# Designing a minibinder for Daphnia LYR motif-containing protein 2

Target sequence: MSSRIPKKVLTLKQFMLRQEVLNLYREVLRTAQKLDGDQKSEIIKWARSDFETHRSQTNEETIRGLLINGRQMVKELQSTIKKTM

Starting binder: NERKEQLLIRAKMYYKLYRIIARSGGKPNPKLRRGLGEVAVSVLEDAAEESEGKKEEISEALSRLKSILSSGVDPSSFLEAFRDALRILES

A model of the two together, with the target as the first chain:
């Protein structure tokens, strides 16, 4: 690729959504730190696999759906851990 | 029904978390497992309210799930019952 002209335009909205996905993933990791070894490892493994599966996603509607469901899941997981530990 | 489908997606996420906690070989965490099961059933109940048909089948499946969960019985029984309820709701 010898051209200096990038034709891919990443909107500010798309950039911000990718940052929100990264932040959600980090929040899942932080939440998993409250669990014991094997449970922590398996949740991190699951979260990493899910993140990598959707890493290349650029469709805004799809990303927003993932964020809505993921944020609700994290909220409930955090609440459940708090109530049971 | 789009709302029902979104609730089922979320219920499956909580089912997967329950399964992870139930199958991990480390220190047992039965209270967290029960809590995740309760959230999963609650979301499944919300999805059931969006269903038009099979009211009696759905009600029986949910009642069985709640009974298994409250008894503190084998996680495998809960997992099996949850999959059965999902099949009814998705059919």
């Amino acid at each position: 690729m010898s051209s200096r002209i990038p034709k891919k335009v990443l909107t500010l909205k798309q950039f911000m959504l990718r940052q929100e996905v990264l932040n959600l993933y980090r929040e899942v990791l932080r939440t998993a730190q409250k669990l014991d070894g094997d449970q922590k490892s398996e949740i991190i493994k699951w979260a990493r696999s899910d993140f990598e599966t959707h890493r290349s996603q650029t469709n805004e509607e799809t990303i927003r759906g993932l964020l809505i469901n993921g944020r609700q899941m994290v909220k409930e997981l955090q609440s459940t851990i708090k109530k049971t530990m | 029904n789009e709302r029902k489908e979104q609730l089922l997606i979320r219920a499956k996420m909580y089912y997967k978390l329950y399964r992870i906690i139930a199958r991990s070989g480390g220190k047992p965490n039965p209270k967290l497992r029960r809590g995740l099961g309760e959230v999963a059933v609650s979301v499944l109940e919300d999805a059931a309210e969006e269903s038009e048909g099979k009211k009696e089948e759905i009600s029986e499946a949910l009642s069985r799930l709640k009974s298994i969960l409250s008894s503190g019985v084998d996680p495998s029984s809960f997992l099996e019952a949850f999959r059965d309820a999902l099949r009814i709701l998705e059919s």

All structures and effects on binding described here are computed predictions, not measurements.

## The binder's first helix

Where does a variant with L17V and K27L land relative to its parent, the starting binder? Below it, in predicted binding. In the first helix, L17 lies against the target's I43, W46 and M73. Valine keeps W46 and finds L77 but leaves the other two, perhaps because it is too short. In the loop, position 27 trades a faint contact with target Q39 for one with D36. Either change could be responsible.

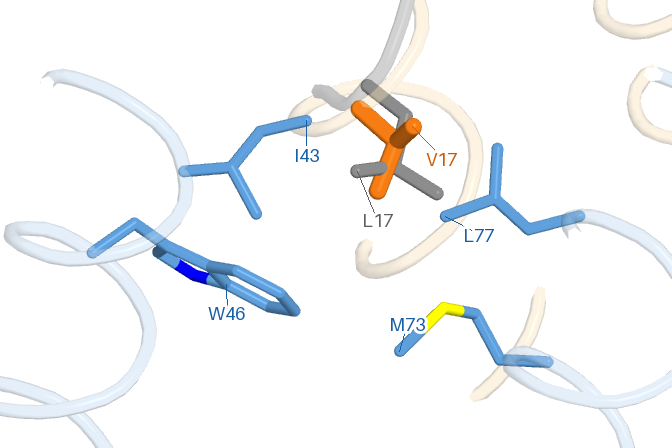
L17V beside target I43, W46, M73 and L77, with the old side chain gray, the new one orange and the target's residues blue. The close-ups each come from a single predicted structure, whose polar contacts are dashed; the text follows the consensus of the predictions, so the two can differ.

Are Y14E and L17R together harmful or helpful? Very harmful, the model suggests, and it cannot place the binder reliably. Y14 rests against the target's M73 and E76 and hydrogen-bonds to the backbone of Q72. Glutamate there may repel E76, while arginine at 17 would push a charge into a hydrophobic patch.

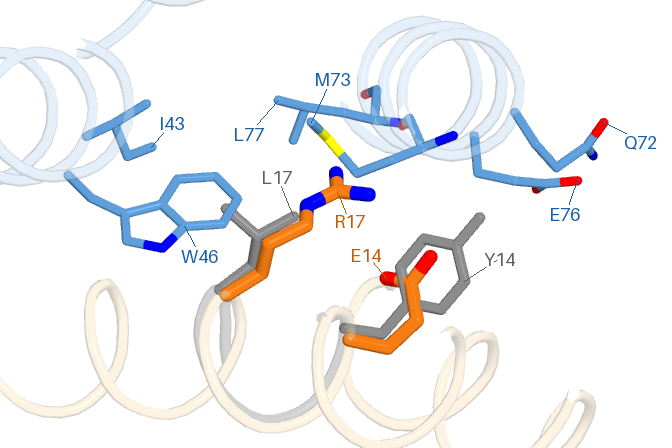
L17R and Y14E laid onto the parent's pose, near target I43, W46, Q72, M73, E76 and L77.

Does I21F leave predicted affinity intact? No, it drops. I21, late in the first helix, touches the target's Q39. The ring may be an awkward fit there, but the variant's placement is too uncertain to tell.

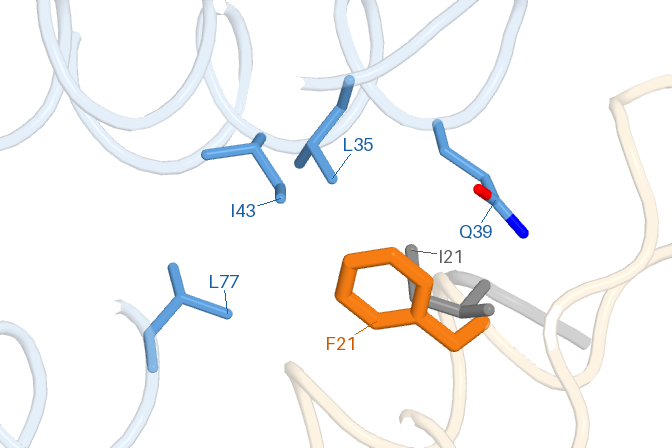
I21F near target L35, Q39, I43 and L77.

How does a variant with E2F and L17I compare with the parent? It is predicted to bind better and becomes the new parent. Isoleucine gives up the target's I43, keeps W46 and M73, and adds L77. Binder M13 shifts from target N69 to W46, and I21 gains a backbone hydrogen bond to Q39. F2, at the helix's start, only grazes target E61, so better packing around 17 is the likelier cause, though neither change is tested alone.

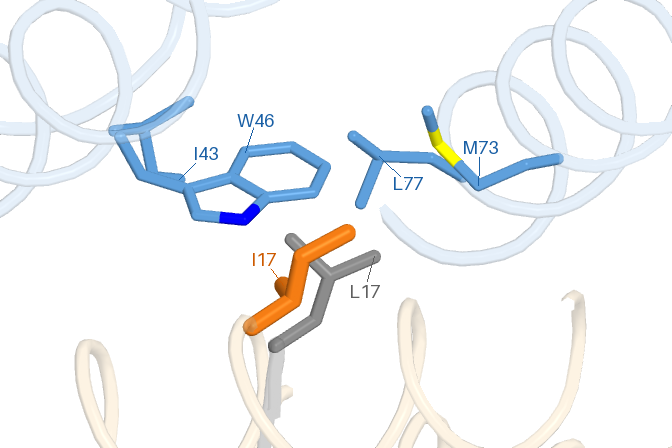
L17I among target I43, W46, M73 and L77.

## Where both helices meet the target

Do I17L and K31V hurt or help? They hurt predicted binding badly. Leucine returns to the target's I43 and loses L77, while position 31, in the second helix, touches T84 with either side chain. Binder R10 even gains a hydrogen bond to target N69. The result fits a preference for isoleucine at 17, but K31V may share the blame, and the contacts do not explain so large a fall.

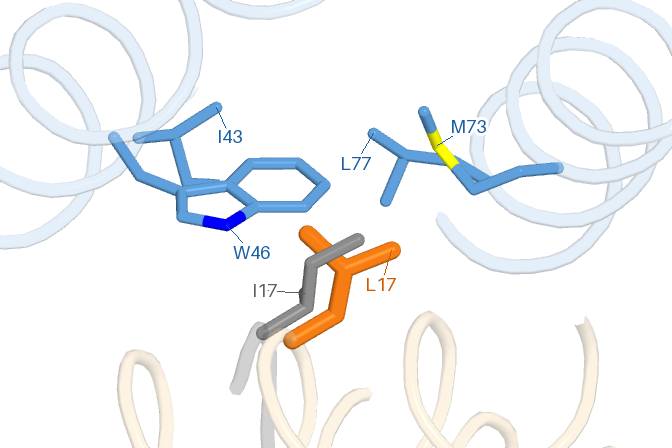
I17L among target I43, W46, M73 and L77.

Does affinity survive L32M and L36H? No, it is predicted to fall steeply, with no dependable binding arrangement. Both leucines sit in the second helix against the target's T80, and L32 also meets I81. Polar histidine may suit this largely hydrophobic contact poorly, though methionine at 32 could also disturb it.

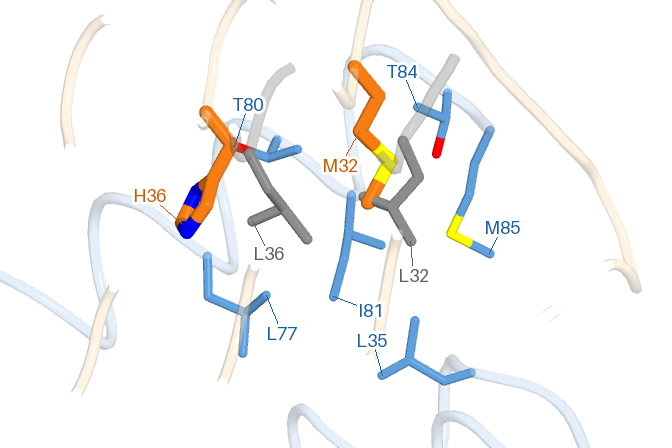
L32M and L36H near target L35, L77, T80, I81, T84 and M85.

Where does V73E fall relative to the parent? On par, by prediction, so the parent stays. Neither valine nor glutamate at this binder loop position makes steady contact with the target, which probably explains the indifference.

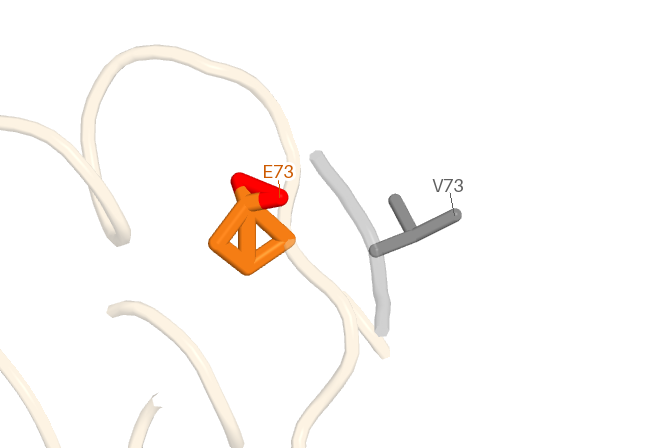
V73E, with no target residue close enough to draw.

Is the pairing of Y14K and K27E harmful or helpful? Strongly harmful, in a prediction that yields no trustworthy complex. Lysine might attract the target's E76, but it removes the ring that covers M73. K27 makes a backbone hydrogen bond to target D36, so glutamate there could bring like charges together.

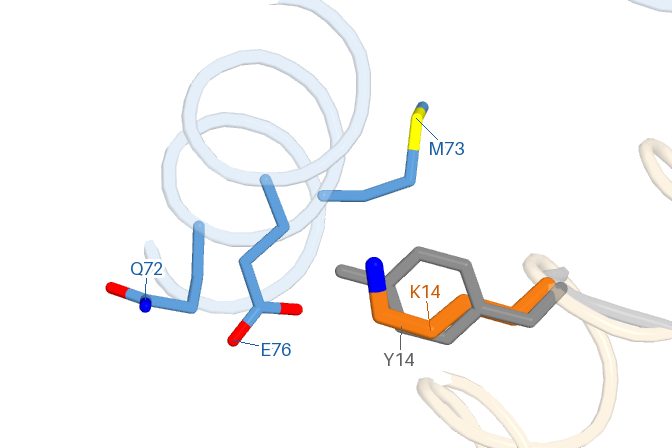
Y14K laid onto the parent's pose, beside target Q72, M73 and E76.

Does L36M leave affinity unchanged? No, predicted affinity rises, and this variant becomes the parent. Methionine keeps leucine's contact with the target's T80 and also reaches L77. Its longer, flexible side chain plausibly extends the hydrophobic interface. Elsewhere, binder R23 meets target E42, and I21's packing against Q39 lapses.

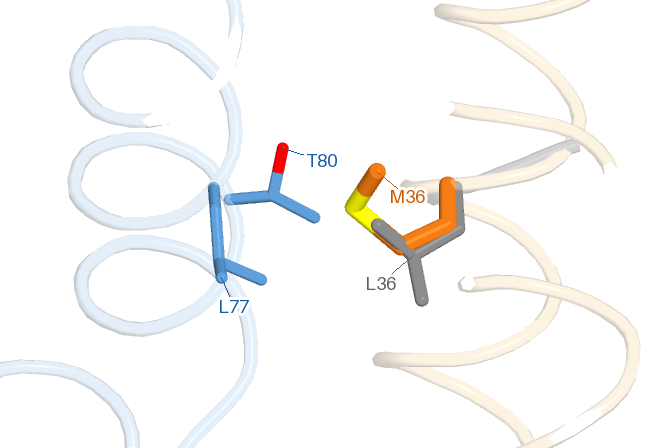
L36M beside target L77 and T80.

Where do I21Q and M36N put the binder? Far below the parent in modelled binding, with its position on the target unresolved. Both swap hydrophobic side chains for polar amides. I21's hydrogen bond to the target's Q39 involves backbone, so glutamine need not improve it, and short asparagine is unlikely to cover L77 and T80 as methionine does.

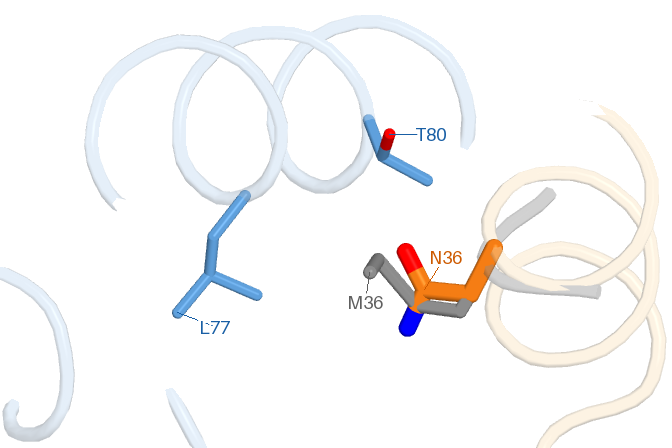
M36N laid onto the parent's pose, near target L77 and T80.

## The loop and the flanking helices

Are P28R and V43T a hindrance or a help? A large help, the model predicts, and both pass into the new parent. P28, in the loop between the first two helices, has no steady target contact. Arginine forms a salt bridge with the target's D36 and a backbone hydrogen bond to Q39. Binder I9 and R10 also settle against target N69, although Y14's hydrogen bond to Q72 and R23's contact with E42 go. Position 43, in the second helix, has no steady contact before or after, so the gain probably comes from arginine meeting an acidic loop, though no variant separates the changes.

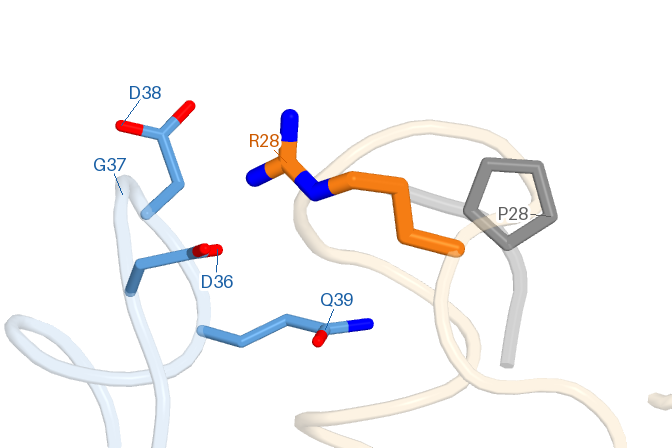
P28R beside target D36, G37, D38 and Q39.

Does I20Q preserve affinity? No, the prediction is for weaker binding. I20, in the first helix, nestles against the target's E42, I43 and W46. Glutamine hydrogen-bonds to E42 and keeps W46 but loses I43. Binder R28 gains a salt bridge to target D38, while I17 loses L77 and I21 its bond to Q39. The new polar contacts apparently fail to repay the lost packing.

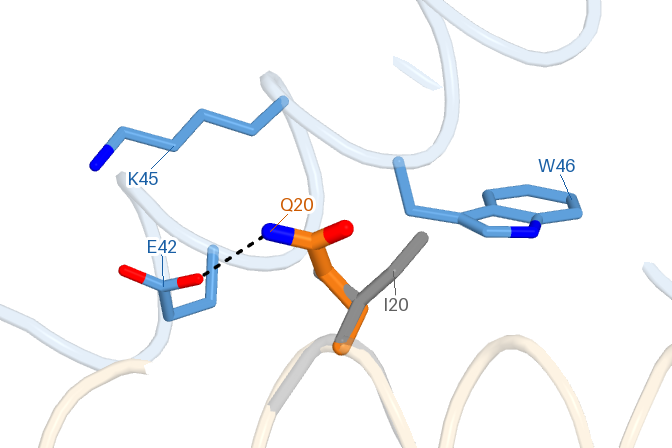
I20Q near target E42, K45 and W46, with the parent laid onto the variant's pose.

How does V39T stand against the parent? About level in predicted binding, and it is not carried forward. Valine and threonine have similar shapes, and both lean on the target's E76 from the second helix. The added hydroxyl seems to make little difference.

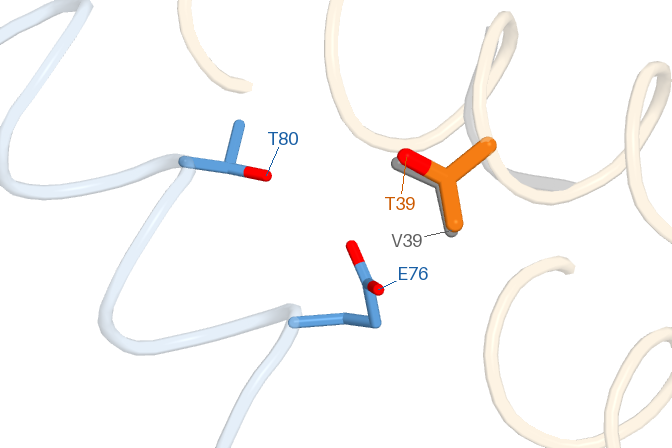
V39T near target E76 and T80.

Do Y14I and I21M harm or help? They do considerable harm, by prediction. Isoleucine merely brushes the target's M73 and loses E76, suggesting that hydrophobicity cannot replace tyrosine's reach. Methionine only skims target Q39 and L77, and binder positions 21, 24 and 28 all lose their backbone hydrogen bonds to Q39. A new bond from binder Q6 to target N69 evidently does not compensate.

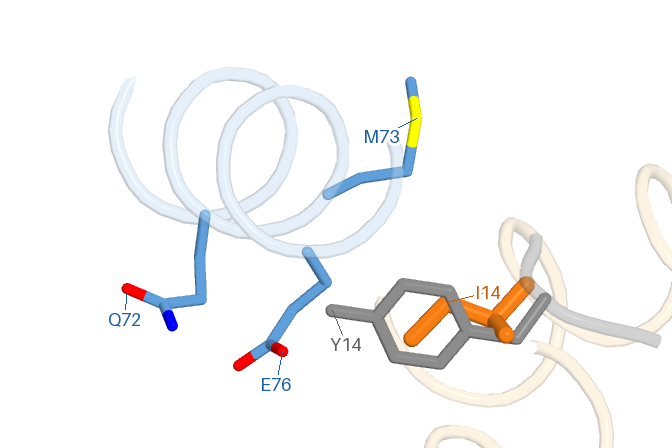
Y14I near target Q72, M73 and E76.

Does affinity hold with K16F and I21F? No, modelled affinity drops. K16, in the first helix, lies against the target's W46, which phenylalanine hardly reaches. This time F21 settles among target L35, Q39, I43 and L77, but its backbone bond to Q39 goes, as do R28's and I17's contact with L77. A bulky ring at 21 may unsettle its neighbours, which would also fit I21F alone.

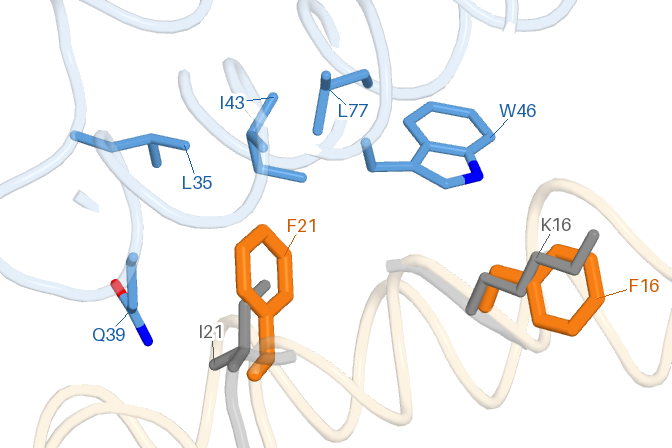
I21F and K16F near target L35, Q39, I43, W46 and L77.

Where does a variant with M13F and L32S land? Far below the parent, according to the model, which finds no convincing fit. M13, in the first helix, touches the target's W46 and M73, where a rigid ring may not be accommodated. Serine at 32 would remove most of the hydrophobic surface facing target T80 and I81. Either could account for the loss.

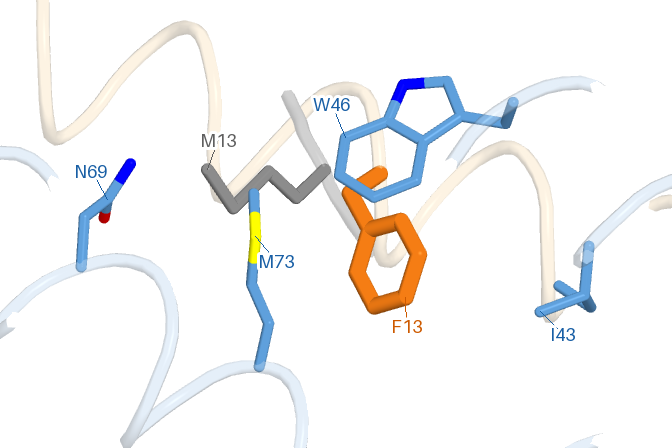
M13F near target I43, W46, N69 and M73.

## The whole interface

The best design carries E2F, L17I, P28R, L36M and V43T. It is predicted to bind far better than the starting binder, and its interface is modelled with confidence.

Final binder: NFRKEQLLIRAKMYYKIYRIIARSGGKRNPKLRRGMGEVAVSTLEDAAEESEGKKEEISEALSRLKSILSSGVDPSSFLEAFRDALRILES

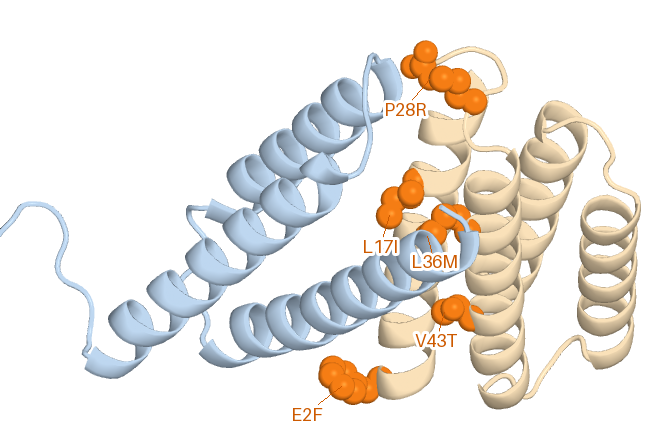
The final complex, with the target pale blue, the binder pale orange and side chains that differ from the start as orange spheres.

What does this target want? The predictions favor hydrophobic cover for its I43, W46, M73 and L77, supplied by the binder's M13, I17 and I20, with a broad tyrosine at 14 across target M73 and E76. Isoleucine is the best residue tried at both 17 and 21. From the second helix, they favor leucine at 32 against target T80 and I81, and methionine at 36 reaching L77. In the loop, they favor arginine at 28 facing target D36, alongside hydrogen bonds to Q39 from binder positions 21, 24, 28 and 29.

Binder position 39 tolerates threonine, and 73 tolerates glutamate. The predictions discourage a ring at 21 and polar or charged replacements at 14, 17, 20, 21, 32 and 36, although that evidence comes from paired changes everywhere except I20Q and I21F.